Target, the bacterial ribonuclease VapC: MKAFIDTNVLIYWVDDSARADVVEQLLAQEAVISVQVLNEFANVLRRKRAMALPDVEALCTTLIDTCDVLNLSVRTHQTALTLMARYNLSVYDANIVAAAALSDCAVLYSEDMQDGLNIKLPGPTSANALVIRNPFRA

Starting minibinder, 78 residues: SEEERKRPLARSNLVALFEAVRAVPDNGGGADAAKAAFERSLVRSLRENGISPADEARVVATLSFLLDLLLARVLRRQ

The two are predicted to dock like this:
Amino acid sequence: MKAFIDTNVLIYWVDDSARADVVEQLLAQEAVISVQVLNEFANVLRRKRAMALPDVEALCTTLIDTCDVLNLSVRTHQTALTLMARYNLSVYDANIVAAAALSDCAVLYSEDMQDGLNIKLPGPTSANALVIRNPFRA
Amino acid sequence: SEEERKRPLARSNLVALFEAVRAVPDNGGGADAAKAAFERSLVRSLRENGISPADEARVVATLSFLLDLLLARVLRRQ
Repeated sequence: MKAFIDTNVLIYWVDDSARADVVEQLLAQEAVISVQVLNEFANVLRRKRAMALPDVEALCTTLIDTCDVLNLSVRTHQTALTLMARYNLSVYDANIVAAAALSDCAVLYSEDMQDGLNIKLPGPTSANALVIRNPFRA
Repeated sequence: SEEERKRPLARSNLVALFEAVRAVPDNGGGADAAKAAFERSLVRSLRENGISPADEARVVATLSFLLDLLLARVLRRQ
């Protein structure tokens, strides 16, 4: 089952907390992220964690090699506008949700979006269903 | 042309790294041995998959760094 990992979850991967174990379990599965997530992840590591650039590059290279990394497309943008209206999402959240839903992810892991929210795209009923989960809630 | 499809590191290599970290007790016993065993297994896997010596060196360095980072995390918080 494919799962999309949002930046606000992924950033705990190298943290010194129990949350890092959760992220490790997600990365051991068929994980999906986007270039938007990669860029935000690199920015957090550089700006908030003061991590040296070669180390940031090593972590991002690991993600690129082991995850399905999605580009953003015109279709993703148009889908995001529909989701903004239907689910009252910010443009940045809607783009992440759109990318996850269009890539056949069953789950989007995010700390900041509504836990348990069901997203349905237009089209075949079961093929476009996505649930948003906070992986840190027990 | 050289595309971003070049993937010298497989998810199975990453899973093996996570398993190596998990096998080390919270007190850090056997960490050096676990790291050495992981690195030997990694090198074997990369060579079996035809990874160039230059890519091998980069992947080993990357995953050795990641292993040290994750082990340090475990030792600080467990």

The site was a largely helical surface of VapC, mixing hydrophobic side chains with acidic ones. In the starting model, binder helix 1 ran from target T62, D65 and T66 across to E24, L27, A28 and Q29. Binder helix 3 covered target D55 and A58, passed W13 and V14, and ended beside an acidic patch formed by D15, D16, D21 and E24.

All structures and effects on binding described here were computed, not measured, and reflect how a prediction judged the interface. Each design was made from the running best and compared with it, and its swaps were carried forward only if it came out ahead.

## Design 1: L14H

Binder L14, on helix 1, lay against target T62 and T66 and was swapped for histidine. The modelled interface deteriorated, and the starting design remained the running best. The variant had no reliable pose, but a polar ring probably suited the threonine methyl groups less well than leucine did.

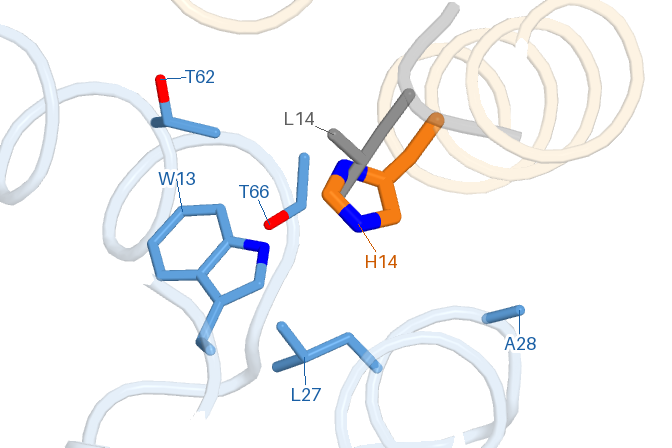
Binder L14H near target W13, L27, T62 and T66, with the old side chain in gray, the new one in orange and target residues in blue. Each close-up shows one of several predicted models, with close polar atoms joined by dashes; the text follows the consensus of the predictions, so the two can differ.

## Design 2: L66R and R73G

Two swaps were made on helix 3, L66R and R73G. Binder L66 had touched target W13, while R73 had hydrogen-bonded to the W13 backbone, formed salt bridges with D21 and E24, and rested against D15, D16 and A20. The pair was predicted to be strongly deleterious. No dependable structure emerged. Placing a charge against tryptophan and removing one from the acidic patch were both plausible causes.

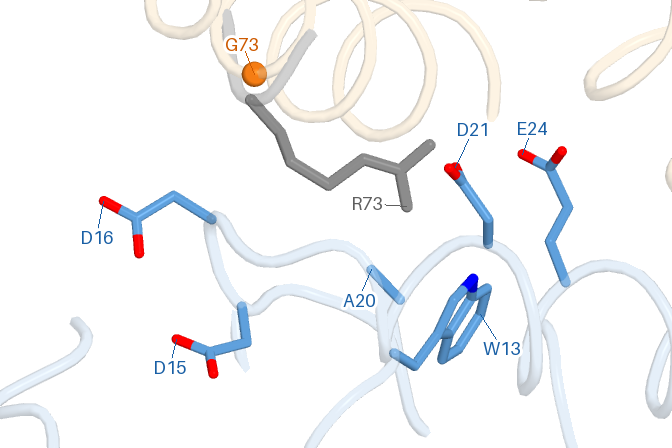
Binder R73G, overlaid on the earlier pose, with target W13, D21 and E24.

## Design 3: R73F

Phenylalanine replaced binder R73, the partner of target D21, E24 and the W13 backbone. The modelled interface deteriorated sharply, and the binder could not be placed with confidence. The ring offered bulk but neither charge nor a hydrogen-bond donor, which likely made it a poor match for the carboxylates.

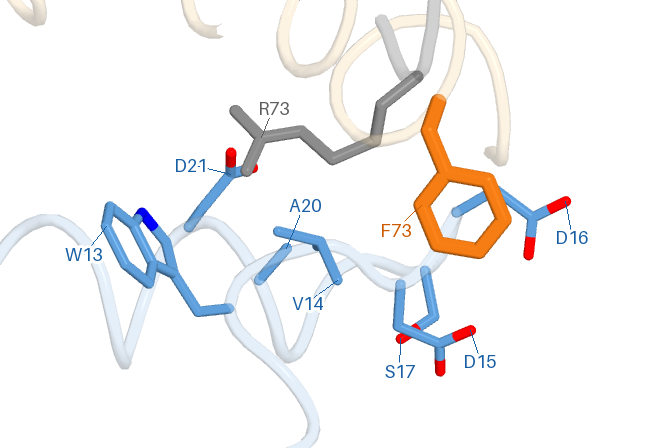
Binder R73F, superimposed on the earlier pose, among target W13, D15, D16 and D21.

## Design 4: F18Y

On helix 1, binder F18 sat against target E24 and L27, and F18Y added a hydroxyl to the tip of its ring. This was predicted to be highly deleterious. The new contacts could not be established. One reading is that the hydroxyl found neither room nor a hydrogen-bond partner where the plain ring had fitted.

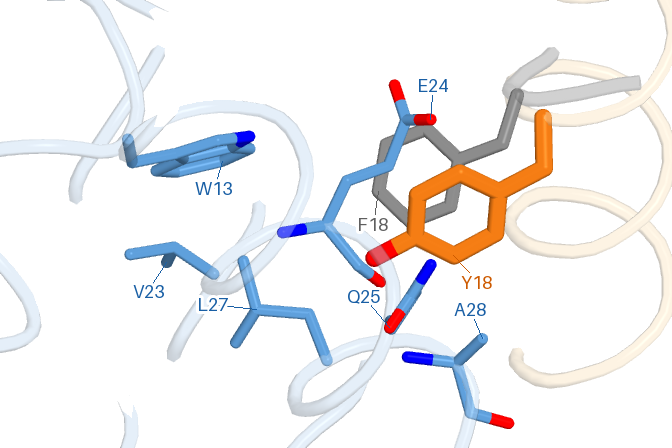
Binder F18Y, laid over the earlier pose, beside target W13, E24 and L27.

## Design 5: R73K

Lysine took the place of binder R73, keeping a positive charge where arginine had met target D21, E24 and the W13 backbone. The prediction was deleterious, though less so than for phenylalanine, and the pose was uncertain. Charge seemed to supply only part of what was needed, since lysine lacks the reach and the broad hydrogen-bonding head of arginine.

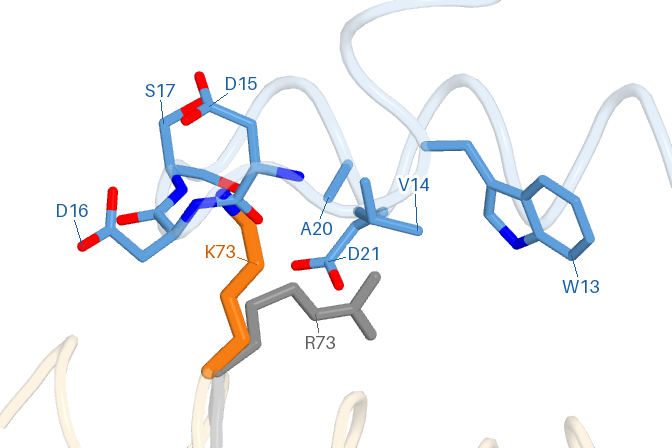
Binder R73K, mapped onto the earlier pose, with target W13, D16, A20 and D21.

## Design 6: R11I

Binder R11, which leaned from helix 1 onto target loop residue Q29, became isoleucine. A large deterioration of the modelled interface followed, with no trustworthy placement. A short, branched hydrocarbon probably could not reach along this polar loop as arginine had.

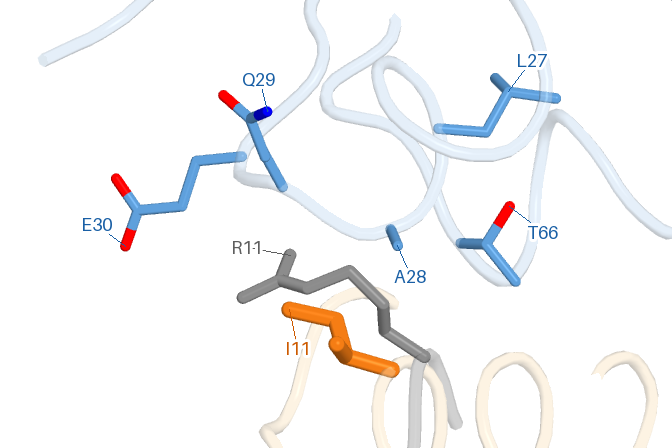
Binder R11I next to target A28, Q29 and E30.

## Design 7: T62V

The binder's own T62, on helix 3, contacted target A58 and was swapped for valine, which has a methyl in place of the hydroxyl. The change was predicted to be severely deleterious and left the pose unresolved. With the shapes so alike, the hydroxyl may have mattered, but the contact with alanine did not explain the result.

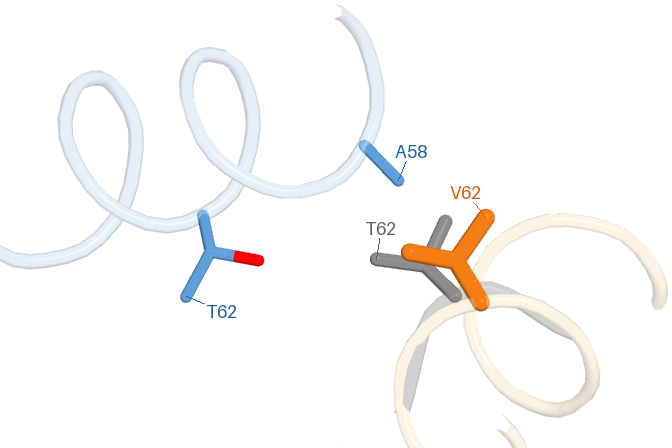
Binder T62V, overlaid on the earlier pose, facing target A58 and T62.

## Design 8: R76Y

Near the end of helix 3, binder R76 formed a salt bridge with target D16. With tyrosine there, the modelled interface deteriorated. No firm contacts could be read, though loss of the charge pair at the edge of the site was the simplest explanation.

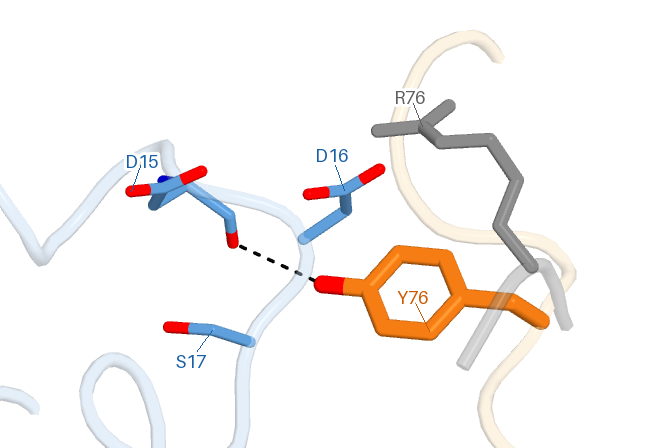
Binder R76Y beside target D15, D16 and S17.

## Design 9: L9K and L14H

This design combined L9K with L14H on helix 1. Both binder leucines had touched target T62 and T66, and L9 also reached D65. Together the swaps were predicted to be strongly deleterious, and no settled pose was found. The loss exceeded that from L14H alone, suggesting that lysine added harm in this setting despite the nearby aspartate, perhaps by thinning the hydrophobic cover over the threonines.

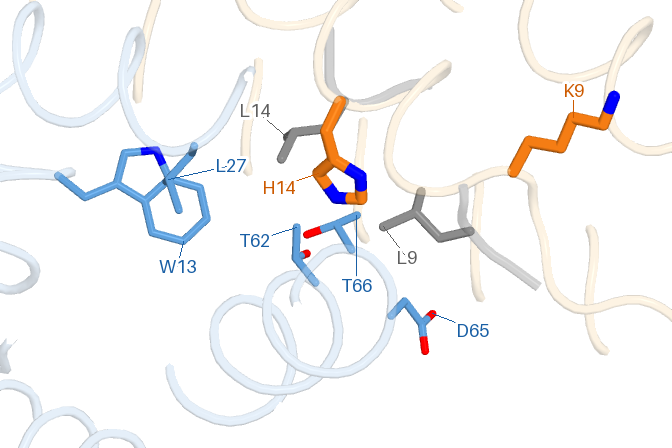
Binder L9K and L14H, superimposed on the earlier pose, with target T62, D65 and T66.

## Design 10: R73W

Tryptophan was put in place of binder R73, which had linked the target's W13 backbone with the acidic patch. The modelled interface deteriorated greatly, leaving the binder's position in doubt. Tryptophan can donate a hydrogen bond but is rigid and uncharged. As lysine had cost less than either aromatic residue, positive charge appeared to matter more here than size.

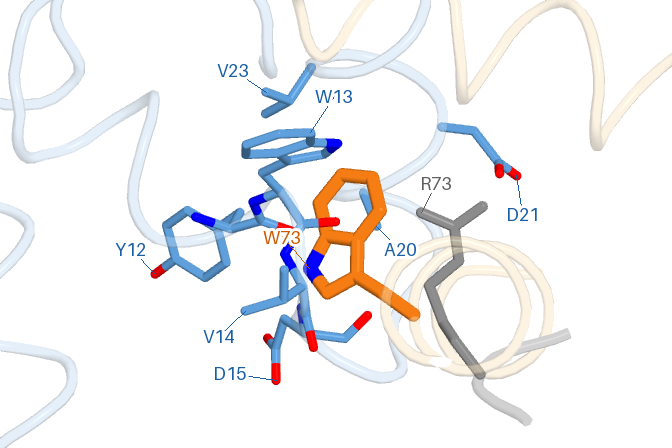
Binder R73W, laid over the earlier pose, among target Y12, W13, A20 and D21.

## Design 11: L14Y and L69M

L14Y altered the helix 1 residue lying on target T62 and T66, and L69M altered the helix 3 residue touching target V14. The combination was predicted to be deleterious and gave no reliable complex. Tyrosine may have been too large or polar for binder position 14, in line with the histidine result, but its effect could not be separated from that of methionine.

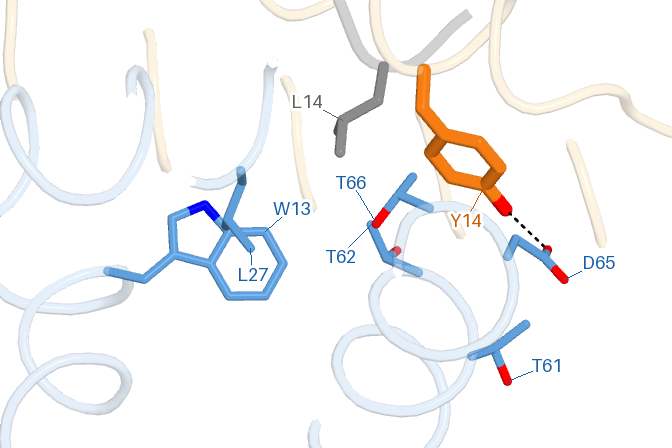
Binder L14Y near target W13, L27, T62 and T66.

## Design 12: A10E and S12P

Helix 1 received A10E and S12P. Binder A10 had only grazed target T66, and S12 had made no consistent contact. The modelled interface deteriorated markedly, and its geometry was uncertain. Proline could have disrupted the helix, glutamate could have been repelled by target D65, or both could have contributed.

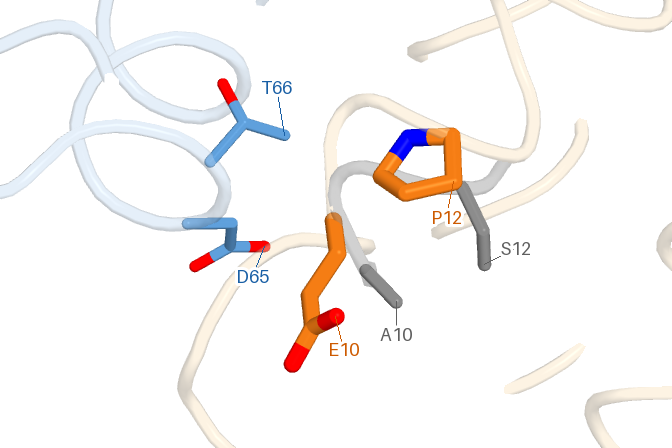
Binder A10E and S12P, mapped onto the earlier pose, with target D65 and T66.

## Design 13: R22P

Binder R22, on helix 1, made a salt bridge with target E24 and was swapped for proline. The predicted effect was heavily deleterious, with no clear docking position. Proline removed the charge and also a backbone hydrogen-bond donor, so this design alone could not distinguish a lost salt bridge from a distorted helix.

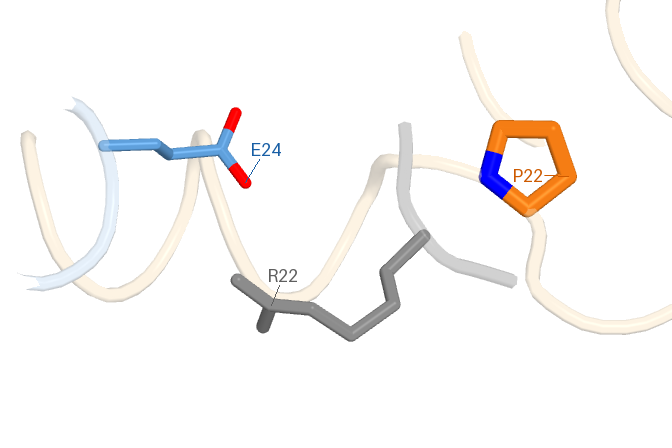
Binder R22P, overlaid on the earlier pose, opposite target E24.

## Design 14: L9F and T62W

Aromatic residues entered both contact helices through L9F and T62W. Binder L9 had rested on target T62, D65 and T66, and binder T62 on target A58. The modelled interface deteriorated, and neither ring could be located reliably. Crowding was possible, yet the pair cost less than T62V alone, so size could not be the whole explanation at binder position 62.

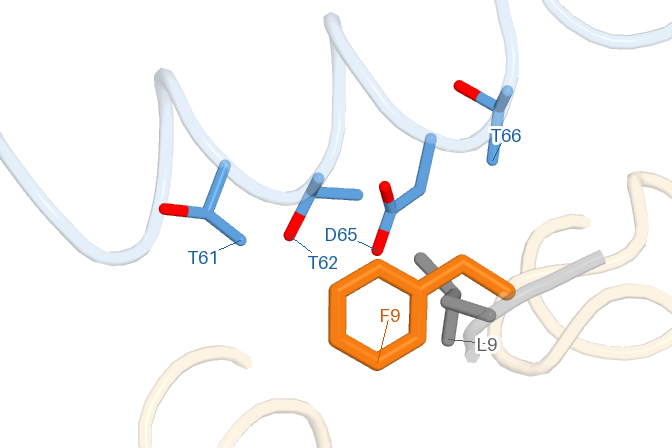
Binder L9F beside target T61, T62, D65 and T66.

## Design 15: R22T

Threonine replaced binder R22, the helix 1 partner of target E24. This swap was predicted to be strongly deleterious and yielded no dependable pose, so the starting design was still the running best. Threonine and proline both gave up the salt bridge, making that the likely common cause, although neither is a good helix former.

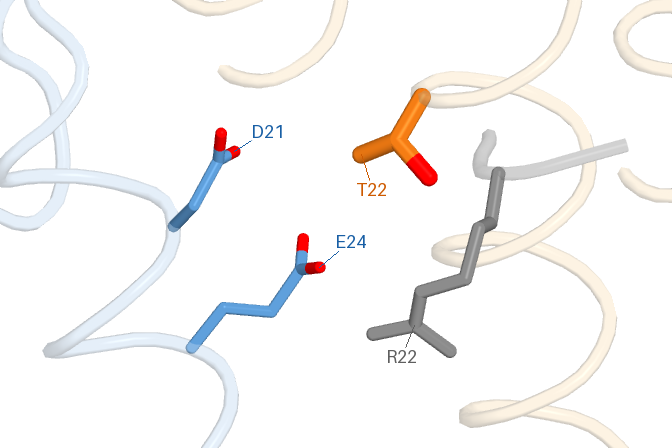
Binder R22T, superimposed on the earlier pose, with target D21 and E24.

## Design 16: F65I

Binder F65, on helix 3, lay against target D55 and A58 and was swapped for isoleucine. The modelled interface improved greatly, and this design became the running best.

I65 kept the same partners, while contacts shifted elsewhere. Binder R11 now reached target A28, binder F18 met target W13, and binder T62 touched target T61, although binder L69 parted from target V14. The smaller side chain may have let both helices settle more snugly onto the site.

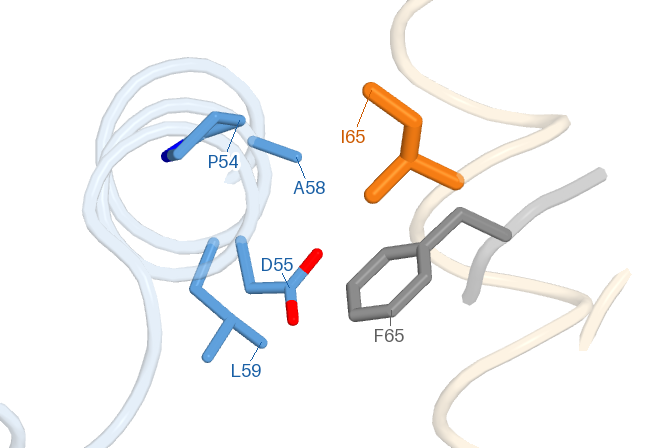
Binder F65I against target P54, D55, A58 and L59.

## Design 17: R77S

In the running best, binder R77 touched target D16 from the end of helix 3. Swapping it for serine was predicted to be highly beneficial, and R77S was carried forward with F65I.

S77 still touched D16. At the other end of the interface, binder R7 moved from target D65 to T66, C67 and D68, while binder L9 lost target D65 and binder I65 lost target D55. R77 had made no salt bridge, so its charge may have been dispensable and its bulk a constraint on the pose. The local contacts did not account for the size of the gain.

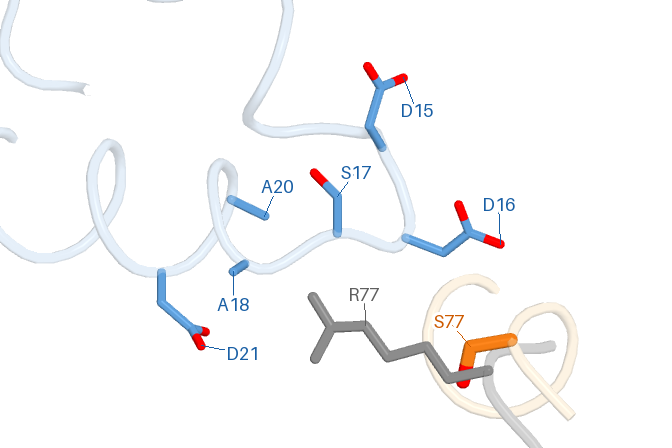
Binder R77S near target D15, D16, S17 and D21.

## Design 18: A10Y and L66V

A10Y on helix 1 was paired with L66V on helix 3. In the running best, binder A10 contacted target D65 and T66, and binder L66 contacted target W13, L59 and T62. The modelled interface improved, and both swaps were kept.

Y10 lay against target D65, and V66 against target A58 and L59. Binder I65 regained target D55, while binder L69 lost a contact with target M51 and binder S77 left target D16. Tyrosine may have added useful surface, or valine may have eased the fit of helix 3, but neither was tested alone.

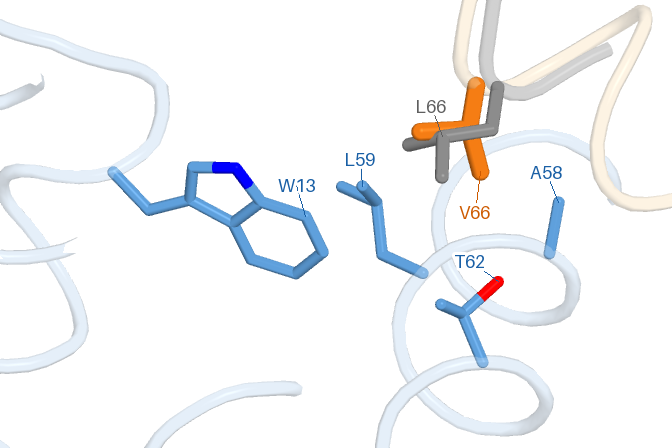
Binder L66V among target W13, A58, L59 and T62.

## The resulting binder

Design 18 was the best overall, carrying A10Y, F65I, L66V and R77S. Its interface was predicted with confidence and was greatly improved over the start.

Final sequence: SEEERKRPLYRSNLVALFEAVRAVPDNGGGADAAKAAFERSLVRSLRENGISPADEARVVATLSIVLDLLLARVLRSQ

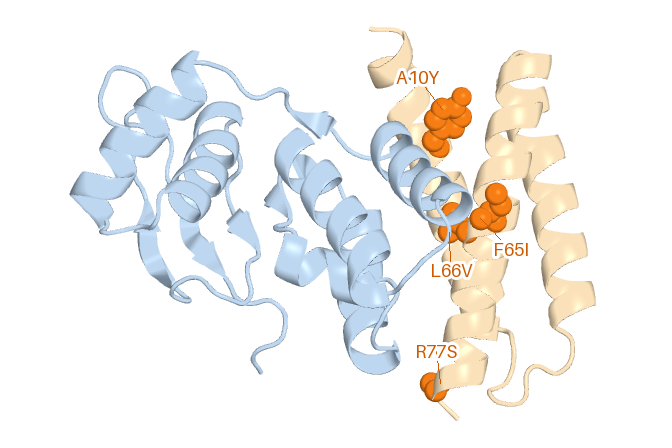
The whole final complex, with the target in pale blue, the binder in pale orange and the side chains that differ from the start as orange spheres.

## What VapC wants from a binder

The predictions favored arginine at binder positions 22 and 73, both of which formed salt bridges with target E24 in the final model. R73 also hydrogen-bonded to the target's W13 backbone, and even lysine was an inadequate substitute. Arginine was likewise preferred to isoleucine at binder position 11, where it finally lay along target A28 to E30 and bonded to the Q29 backbone, and to tyrosine at position 76. Binder R7 bonded to the backbone of target C67 and binder R58 paired with target D65, though neither was varied.

For the nonpolar contacts, the models favored leucine at binder position 14, over target T62 and T66, and phenylalanine at 18, against target W13 and L27. Around target D55 to T61, they favored modest side chains on helix 3: threonine at binder position 62 and isoleucine at 65, with L69 alongside. Serine was preferred to arginine at binder position 77. Binder V66 and Y10 were supported only as a pair.

The changes to avoid, by these predictions, were uncharged residues at binder positions 22 and 73, polar rings at 14 and 18, and probably proline within helix 1. Chemical similarity was no guarantee, since F18Y and T62V each carried a large predicted cost. The largest predicted gains came from shortening side chains on helix 3 while leaving its salt-bridging arginines in place.